User: Which part of the CZB domain-containing protein from Hydrogenimonas does this nanobody cover? Here are the two chains, each numbered straight through from its first residue.
Target: MKIDHIVFKSKAYTTVLNERSELVEEFSDHHSCRMGKWYYEGAGKRFFSHTKAYKAMEGPHATVHKMVLETIPCALEKNCLTHEKRELVVKNFSKMEEASNTLFKLIREMIREANADIIDIIEPMQKSA
Starting binder: EVQLVESGGGVVQPGGSLRLSCAASGSLANAIQMAWYRQAPGKQRELVALILSKDIPSSADSVKGRFTISRVNAKDTVYLQMNSLRPEDTALYYCYMKYDRGSRQVKYWGQGTLVTVSS

Computed backbone of the complex, before any changes:
């Protein structure tokens, strides 16, 4: 899950910086990626949806994809590095990185929250022994 | 399981216009990407125009301002409007769609429609 997200970001930077027009078709919204499937249809929903961090993840995850999708067409247009588009690229990728950092923090918090639930169940049983 | 059938190719003079159509046997509402590619003799297939995430159309630099991709979901059809055609636009044009099939994404290609631009 974190590795898929890192690969997504790396591909976005490569596509924009080198204007790799052939890679533009590989980008999609946050519902179609592996994390999105995990979140809406998979184990994330079933096992982590009770956590506050899980519920908070949707916004940042959507923002990462949105900022990339609004920027990536410049690679097909071959204008990512022009004065006009360069400012857009920097602005949007900065927003994407902020959302990405928030997403990673929430993933760590989600895991702690889920583990705390398990610990709360186990500790009372052990103390009564 | 999704079939794409292109039409609208033909012979046209430089400066002319053509509109390519791509009829899909599946709903366009379920497609996550739609595109047109072309392949000229002796060259690699290249992306010409793309719709990202339902509503973000874009065209390659070589055809910018001349070619426009669009879709009509009610007809399950994607279009390529080609204006100000040049001899270098001569190619076999392919319709492409990508669908989300749960655990993987599935890519579909049409057989192509020939566009010839000559005086």
């Amino acid at each position: 899950m974190k590795i898929d997200h890192i690969v997504f970001k790396s591909k976005a930077y490569t596509t924009v910086l080198n204007e790799r027009s052939e890679l533009v078709e590989e980008f999609s919204d946050h519902h179609s990626c592996r994390m999105g499937k995990w979140y809406y249809e998979g184990a994330g929903k079933r096992f982590f949806s009770h956590t506050k961090a899980y519920k908070a993840m949707e916004g940042p995850h959507a923002t990462v994809h949105k900022m990339v999708l609004e920027t990536i067409p410049c690679a097909l247009e071959k204008n990512c590095l022009t004065h006009e588009k360069r400012e857009l690229v920097v602005k949007n990728f900065s927003k994407m990185e902020e959302a990405s950092n928030t997403l990673f923090k929430l993933i760590r918090e989600m895991i702690r929250e889920a583990n705390a639930d398990i610990i709360d169940i186990i500790e009372p049983m052990q103390k009564s022994a | 399981e999704v079939q794409l059938v292109e039409s609208g190719g033909g012979v046209v003079q430089p400066g002319g216009s053509l509109r390519l159509s791509c009829a899909a046997s599946g709903s366009l509402a379920n497609a996550i990407q739609m595109a047109w590619y072309r392949q000229a003799p002796g060259k690699q297939r290249e992306l010409v125009a793309l719709i990202l995430s339902k509503d973000i159309p874009s065209s390659a630099d070589s055809v910018k301002g001349r070619f426009t991709i669009s879709r009509v979901n009610a007809k399950d059809t994607v279009y390529l409007q080609m204006n100000s055609l040049r001899p270098e636009d001569t190619a076999l044009y392919y319709c492409y769609m990508k669908y989300d099939r749960g655990s993987r994404q599935v890519k579909y290609w049409g057989q192509g429609t020939l566009v010839t631009v000559s005086s």

Model: It covers a patch built mostly from helices, with two characters. One side is greasy: the target's Val24, Leu69, Pro73 and Leu76. The other is charged: Glu25, Glu77 and Lys37. The binder's Leu50, Leu52 and Ile56 lie on the greasy part, while its Tyr96, Lys98 and Asp100 meet the charges. Framework residues Leu47, Ala60 and Asp61 add contacts around Leu76. Every structure and binding effect discussed here is a computed prediction; none has been measured in a laboratory.

User: Start with S58T. Ser58, in CDR2, hydrogen-bonds to the target's Glu77. Would the S58T variant bind the target weaker than the parent sequence, or stronger?

Model: Stronger, most likely, by a clear predicted margin, so Thr58 joins the parent sequence. Thr58 keeps the hydrogen bond to Glu77 and also rests against Pro73 and Leu76. The likely reason is threonine's extra methyl group, which gives a greasy surface something to touch without giving up the hydroxyl.

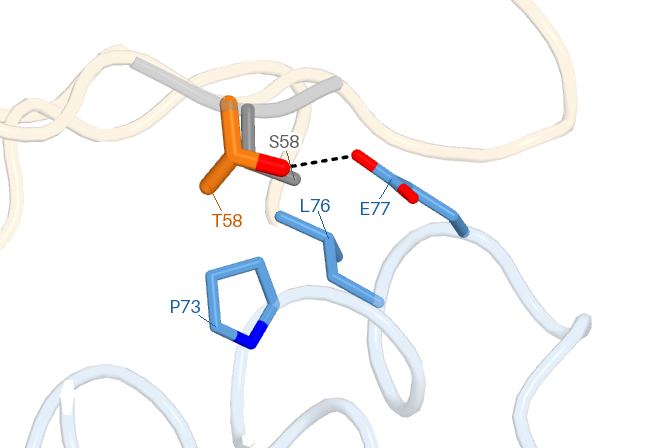
Close-up of S58T, with the old side chain gray, the new one orange, and the target's Pro73, Leu76 and Glu77 blue. In every panel, a dashed line is a polar contact in that particular model; only those that persist from model to model count as bonds in the text.

User: Next, Q105N. Gln105, in CDR3, only grazes the target's Ser28 and Ser32. I wonder if you could help me understand the effect of this swap on how well the binder recognises the target.

Model: Recognition suffers badly in the prediction, and the parent sequence stays as it is. The variant's placement on the target can't be trusted, so there are no new contacts to read. The old contacts don't explain so large a drop either, since Gln105 was hardly engaged.

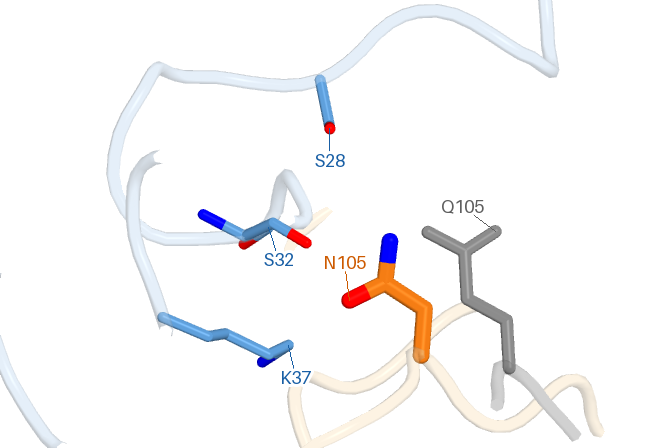
Close-up of Q105N beside the target's Ser28, Ser32 and Lys37.

User: Now four swaps together: S53N, T58R, Y96E and Q105E. Ser53 sits against the target's Leu69, Thr58 touches Pro73, Leu76 and Glu77, Tyr96 hydrogen-bonds to Glu25 and lies against it, and Gln105 grazes Ser28 and Ser32. Should this set go into the affinity-maturation round?

Model: No; it seems to undermine binding severely, and the parent sequence is unchanged. The model finds no dependable placement for this variant. Y96E puts a negative charge where the parent meets the target's negative Glu25, a plausible source of repulsion, but the trial can't divide the blame among four swaps.

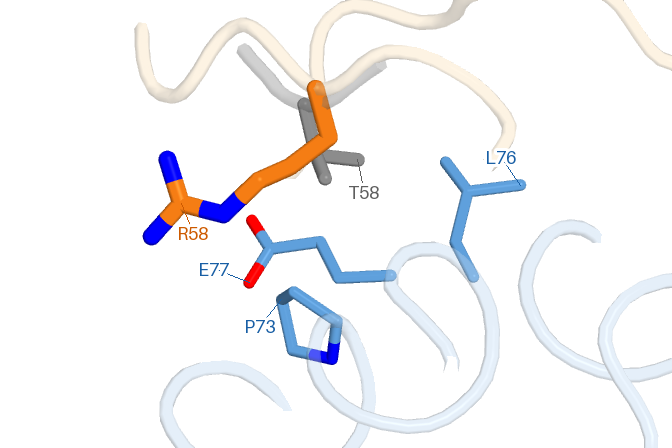
Close-up of T58R, one of the four swaps, beside the target's Pro73, Leu76 and Glu77.

User: Then Q33N, in CDR1. Gln33 hydrogen-bonds through its side chain to the backbone of the target's Glu25 and Phe27, and also lies against Glu25. Tell me whether Q33N leaves the binder binding the target better or worse than the parent sequence.

Model: Much better, according to the prediction, so Asn33 is carried forward. Asn33 keeps both hydrogen bonds but loses the close packing against Glu25. That list doesn't account for a gain this large. Asparagine has the same amide on a shorter chain, so a neater fit is possible, but that is a guess.

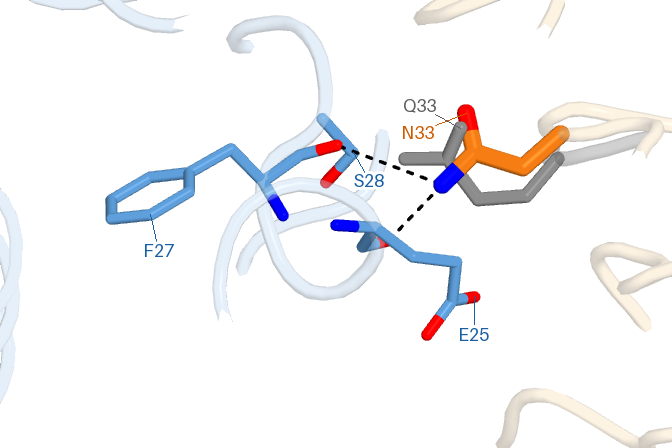
Close-up of Q33N beside the target's Glu25, Phe27 and Ser28.

User: What happens to binding of the target when the binder carries L50H? Leu50, in CDR2, nestles against the target's Val24 and Glu25.

Model: Binding probably deteriorates, and by a lot, so Leu50 stays. No reliable placement comes out, so the new contacts are unknown. A likely factor is that histidine is more polar than leucine and suits the neighbourhood of Val24 less well.

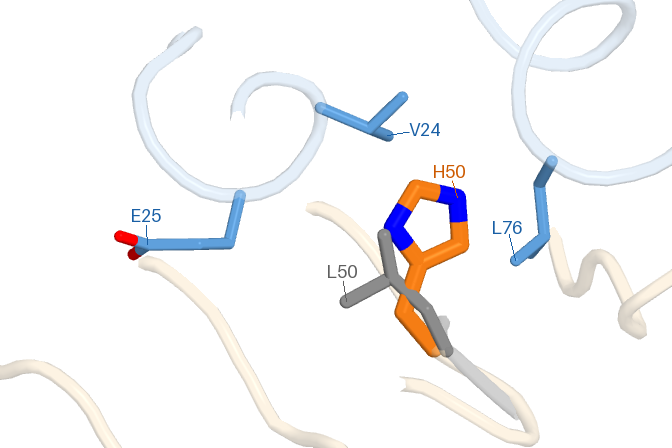
Close-up of L50H beside the target's Val24, Glu25 and Leu76.

User: Another group: I32M, L50Y, Y96F and D100N. The binder's Ile32 brushes the target's Ser32, Leu50 lies on Val24 and Glu25, Tyr96 hydrogen-bonds to Glu25 and rests on it, and Asp100 forms a salt bridge with Lys37. Would this variant bind the target weaker than the parent sequence, or stronger?

Model: Far weaker, most likely, and none of the four is kept. Again the predicted pose is too uncertain to give contacts. Y96F removes the hydroxyl and D100N removes the charge that pairs with Lys37, so lost polar contacts may contribute. Which swap matters most can't be told from the group.

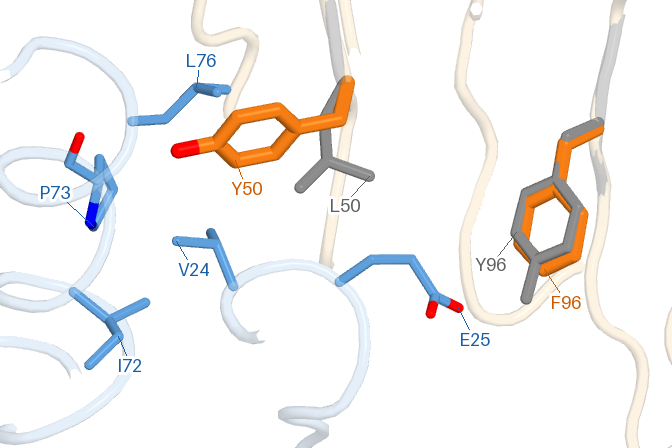
L50Y and Y96F laid onto the earlier design's pose, beside the target's Val24, Glu25, Ile72, Pro73 and Leu76.

User: I wonder if you could help me understand the effect of K98L on how well the binder recognises the target. Lys98, in CDR3, forms a salt bridge with Glu25 and hydrogen-bonds to its backbone.

Model: Recognition suffers, plainly though not drastically, in the prediction; Lys98 remains. Leu98 merely skims Glu25. Elsewhere, Leu52 picks up Val24 and Phe27, and Gln105 gains a hydrogen bond to the backbone of the target's Ser32. These gains apparently don't make up for losing a positive charge beside a glutamate.

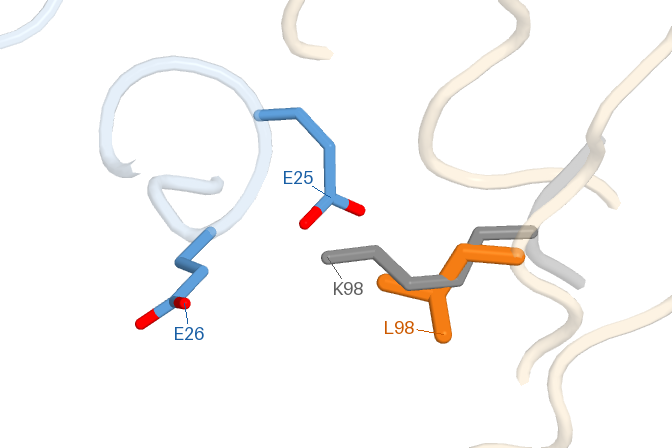
Close-up of K98L beside the target's Glu25 and Glu26.

User: Should L52M go into the affinity-maturation round? Leu52, in CDR2, lies against the target's Leu69 and Pro73.

Model: No; it seems to undermine binding strongly, and Leu52 stays. Met52 touches Val24, Ile72 and Pro73 instead, while Leu69 loses its contacts with residue 52, Ser53 and Ile56. Methionine is greasy too, so the trouble is probably its longer, more flexible shape.

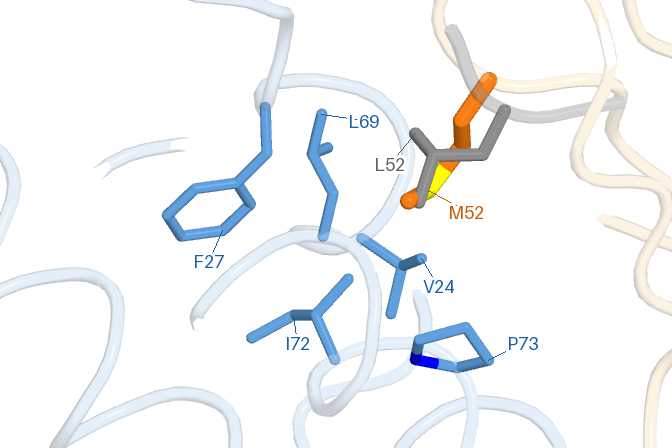
Close-up of L52M beside the target's Val24, Phe27, Leu69, Ile72 and Pro73.

User: At the same position, tell me whether L52K leaves the binder binding the target better or worse than the parent sequence, where Leu52 sits on Leu69 and Pro73.

Model: Much worse, by the prediction, so the leucine is retained. The model can't settle on a placement, and no contacts can be listed. The likely cause is a positive charge placed against a greasy surface.

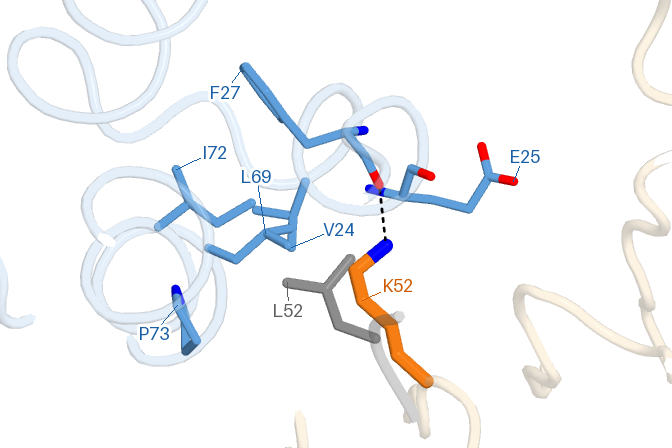
Close-up of L52K beside the target's Val24, Glu25, Phe27, Leu69, Ile72 and Pro73.

User: What happens to binding of the target when the binder carries M34V, T58S, K98I and Y99R together? Met34 and Tyr99 have no steady contact with the target. Thr58 touches Pro73 and Leu76 and hydrogen-bonds to Glu77, and Lys98 pairs with Glu25.

Model: Binding probably deteriorates, by a clear margin, and the parent sequence is unchanged. Ser58 only skims Pro73, Leu76 and Glu77; Ile98 rests on Glu25 without a salt bridge; Ser53 lets go of Leu69. Val34 and Arg99 still make no steady contact. Losing the charge at 98 is a likely contributor, given K98L, but the shares can't be separated.

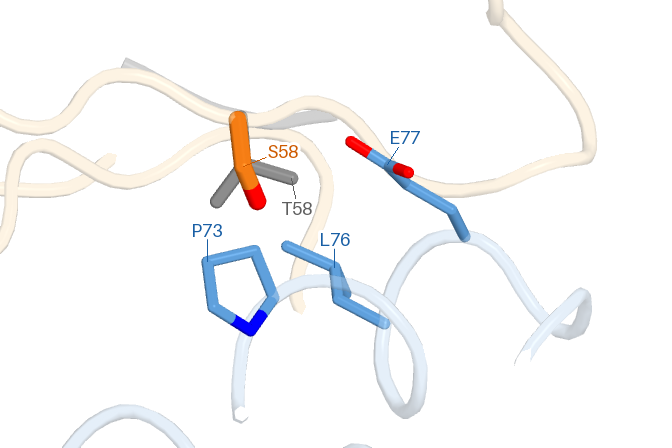
Close-up of T58S, one of the four swaps, beside the target's Pro73, Leu76 and Glu77.

User: Would the I56V variant bind the target weaker than the parent sequence, or stronger? Ile56, in CDR2, lies against the target's Leu69.

Model: Weaker, most likely, by a clear margin, so Ile56 stays. Val56 has no steady contact with the target. Asn33's hydrogen bond to the backbone of Phe27 and Thr58's to Glu77 also disappear. Valine is one carbon shorter, which probably leaves it short of Leu69.

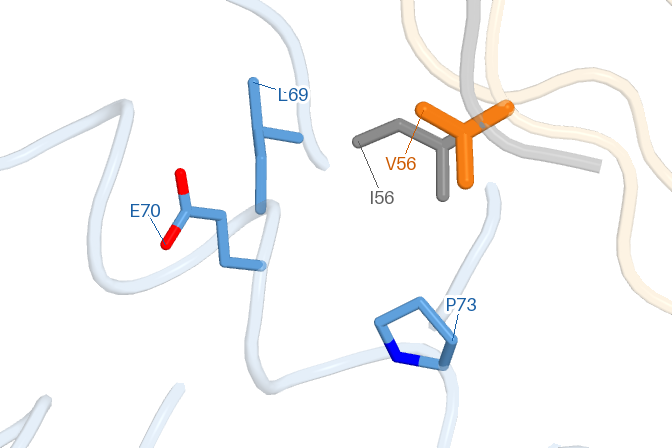
Close-up of I56V beside the target's Leu69, Glu70 and Pro73.

User: I wonder if you could help me understand the effect of G102L on how well the binder recognises the target. Gly102, in CDR3, only grazes Lys37.

Model: Recognition looks essentially the same in the prediction, and Gly102 is kept. Leu102 forms a hydrogen bond to Lys37 through its own backbone, and Asp100 now also rests against the target's Ser32. The leucine side chain itself has no recorded contact, which may be why little changes.

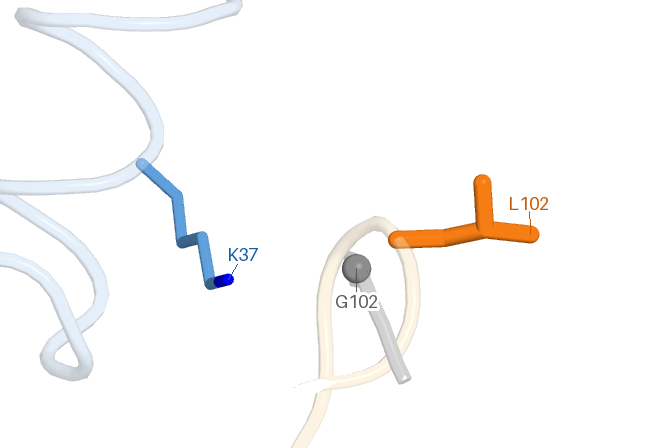
Close-up of G102L beside the target's Lys37.

User: Back to position 50. Should L50F go into the affinity-maturation round? Leu50 still lies on Val24 and Glu25.

Model: No; it seems to undermine binding severely, and Leu50 remains. The predicted placement is unreliable, so the contacts are unknown. Phenylalanine is as greasy as the site could ask for, so its bulky ring is the likelier problem.

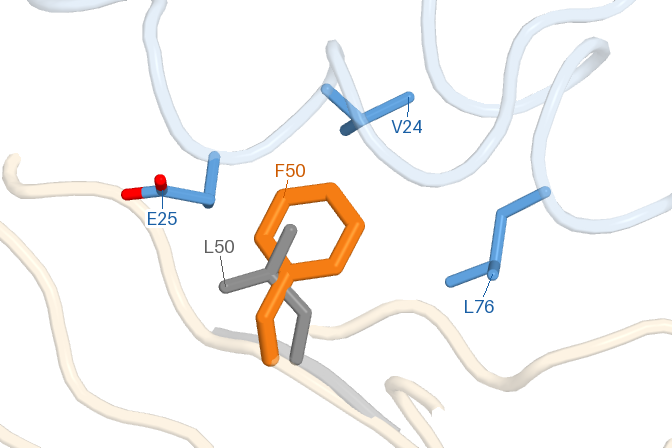
Close-up of L50F beside the target's Val24, Glu25 and Leu76.

User: Tell me whether L52F leaves the binder binding the target better or worse than the parent sequence, in which Leu52 touches Leu69 and Pro73.

Model: Worse, clearly, in the prediction, so Leu52 holds its place. Phe52 reaches Val24, Leu69 and Ile72 but leaves Pro73. Ser53 and Ile56 both come away from Leu69, and Asn33 loses its hydrogen bond to the backbone of Phe27. The larger ring probably disturbs its neighbours.

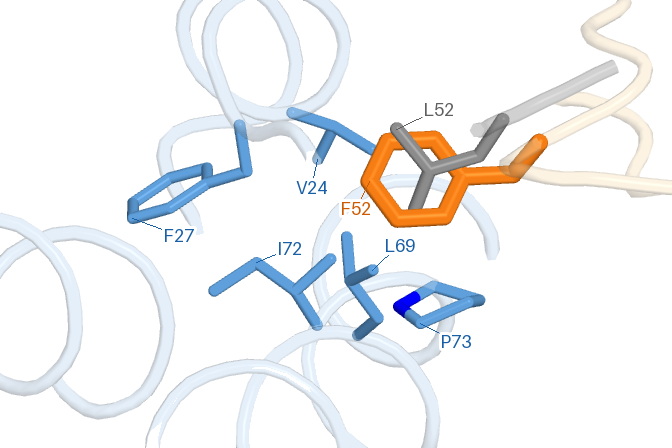
Close-up of L52F beside the target's Val24, Phe27, Leu69, Ile72 and Pro73.

User: What happens to binding of the target when the binder carries P57I, G102R, S103T and Q105N together? Pro57 and Ser103 have no steady contact, Gly102 grazes Lys37, and Gln105 grazes Ser28 and Ser32.

Model: Binding probably improves, by a clear margin, and all four enter the parent sequence. Asn105 hydrogen-bonds to Lys37 and to the backbone of the target's Ser32. Arg102 hydrogen-bonds to Lys37 through its own backbone, Thr103 grazes Lys37, and Ile57 stays out of contact. Leu52 gives up Pro73. The added polar contacts may explain the gain, but no single swap earns the credit, and Q105N alone fared badly in an earlier parent sequence.

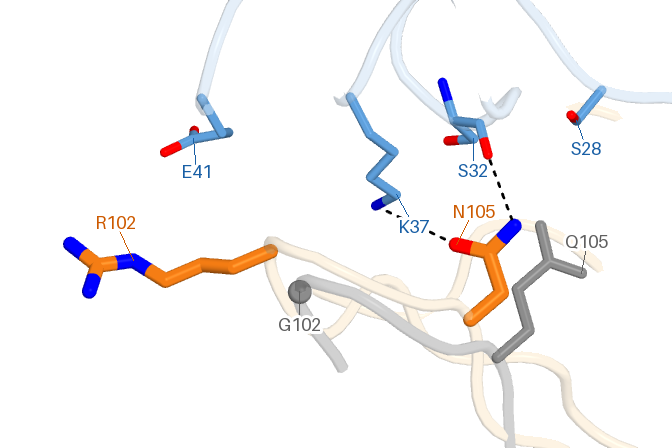
Close-up of Q105N and G102R beside the target's Ser28, Ser32, Lys37 and Glu41.

User: Which design ends up best overall, and how does it compare with the start?

Model: It is this last one, carrying S58T, Q33N, P57I, G102R, S103T and Q105N. It is predicted to bind far better than the starting binder, with a confidently modelled interface.
Final binder: EVQLVESGGGVVQPGGSLRLSCAASGSLANAINMAWYRQAPGKQRELVALILSKDIITSADSVKGRFTISRVNAKDTVYLQMNSLRPEDTALYYCYMKYDRRTRNVKYWGQGTLVTVSS

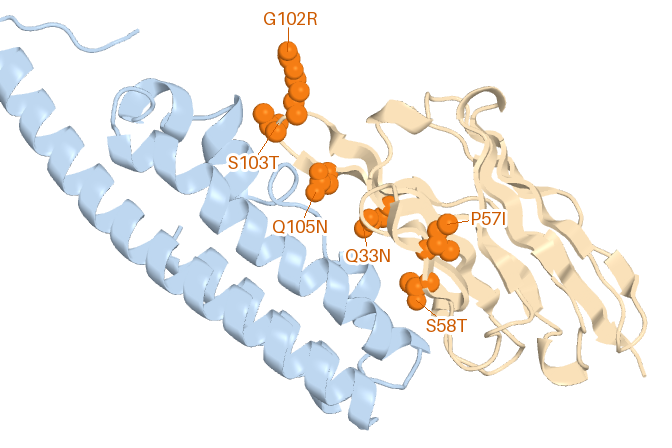
The whole final complex, with the target pale blue, the binder pale orange, and the side chains that differ from the start as orange spheres.

User: So what does this target want from a binder?

Model: The predictions favor a close-fitting greasy centre with matched charges around it. Position 50 wants leucine against Val24: histidine and phenylalanine each fail there, and tyrosine fails within a group. Position 52 also wants leucine; methionine, lysine and phenylalanine all lose ground, so being greasy is not enough. Position 56 wants isoleucine's full reach to Leu69.

At 58, threonine serves both the greasy surface and Glu77. Serine is weaker, while arginine appears only in a failed group. At 33, asparagine is favored over glutamine, for reasons the contacts leave open.

Position 98 wants lysine's positive charge facing Glu25. Tyr96 beside Glu25 and Asp100 opposite Lys37 look worth keeping, though they were changed only in groups. Around 102 to 105, polar contacts with Lys37 and Ser32 look helpful, but only as a set, and Asn105 seems to depend on its surroundings. What to avoid, then, is extra bulk or charge in the leucine positions, trimming Ile56, and removing the charge at 98.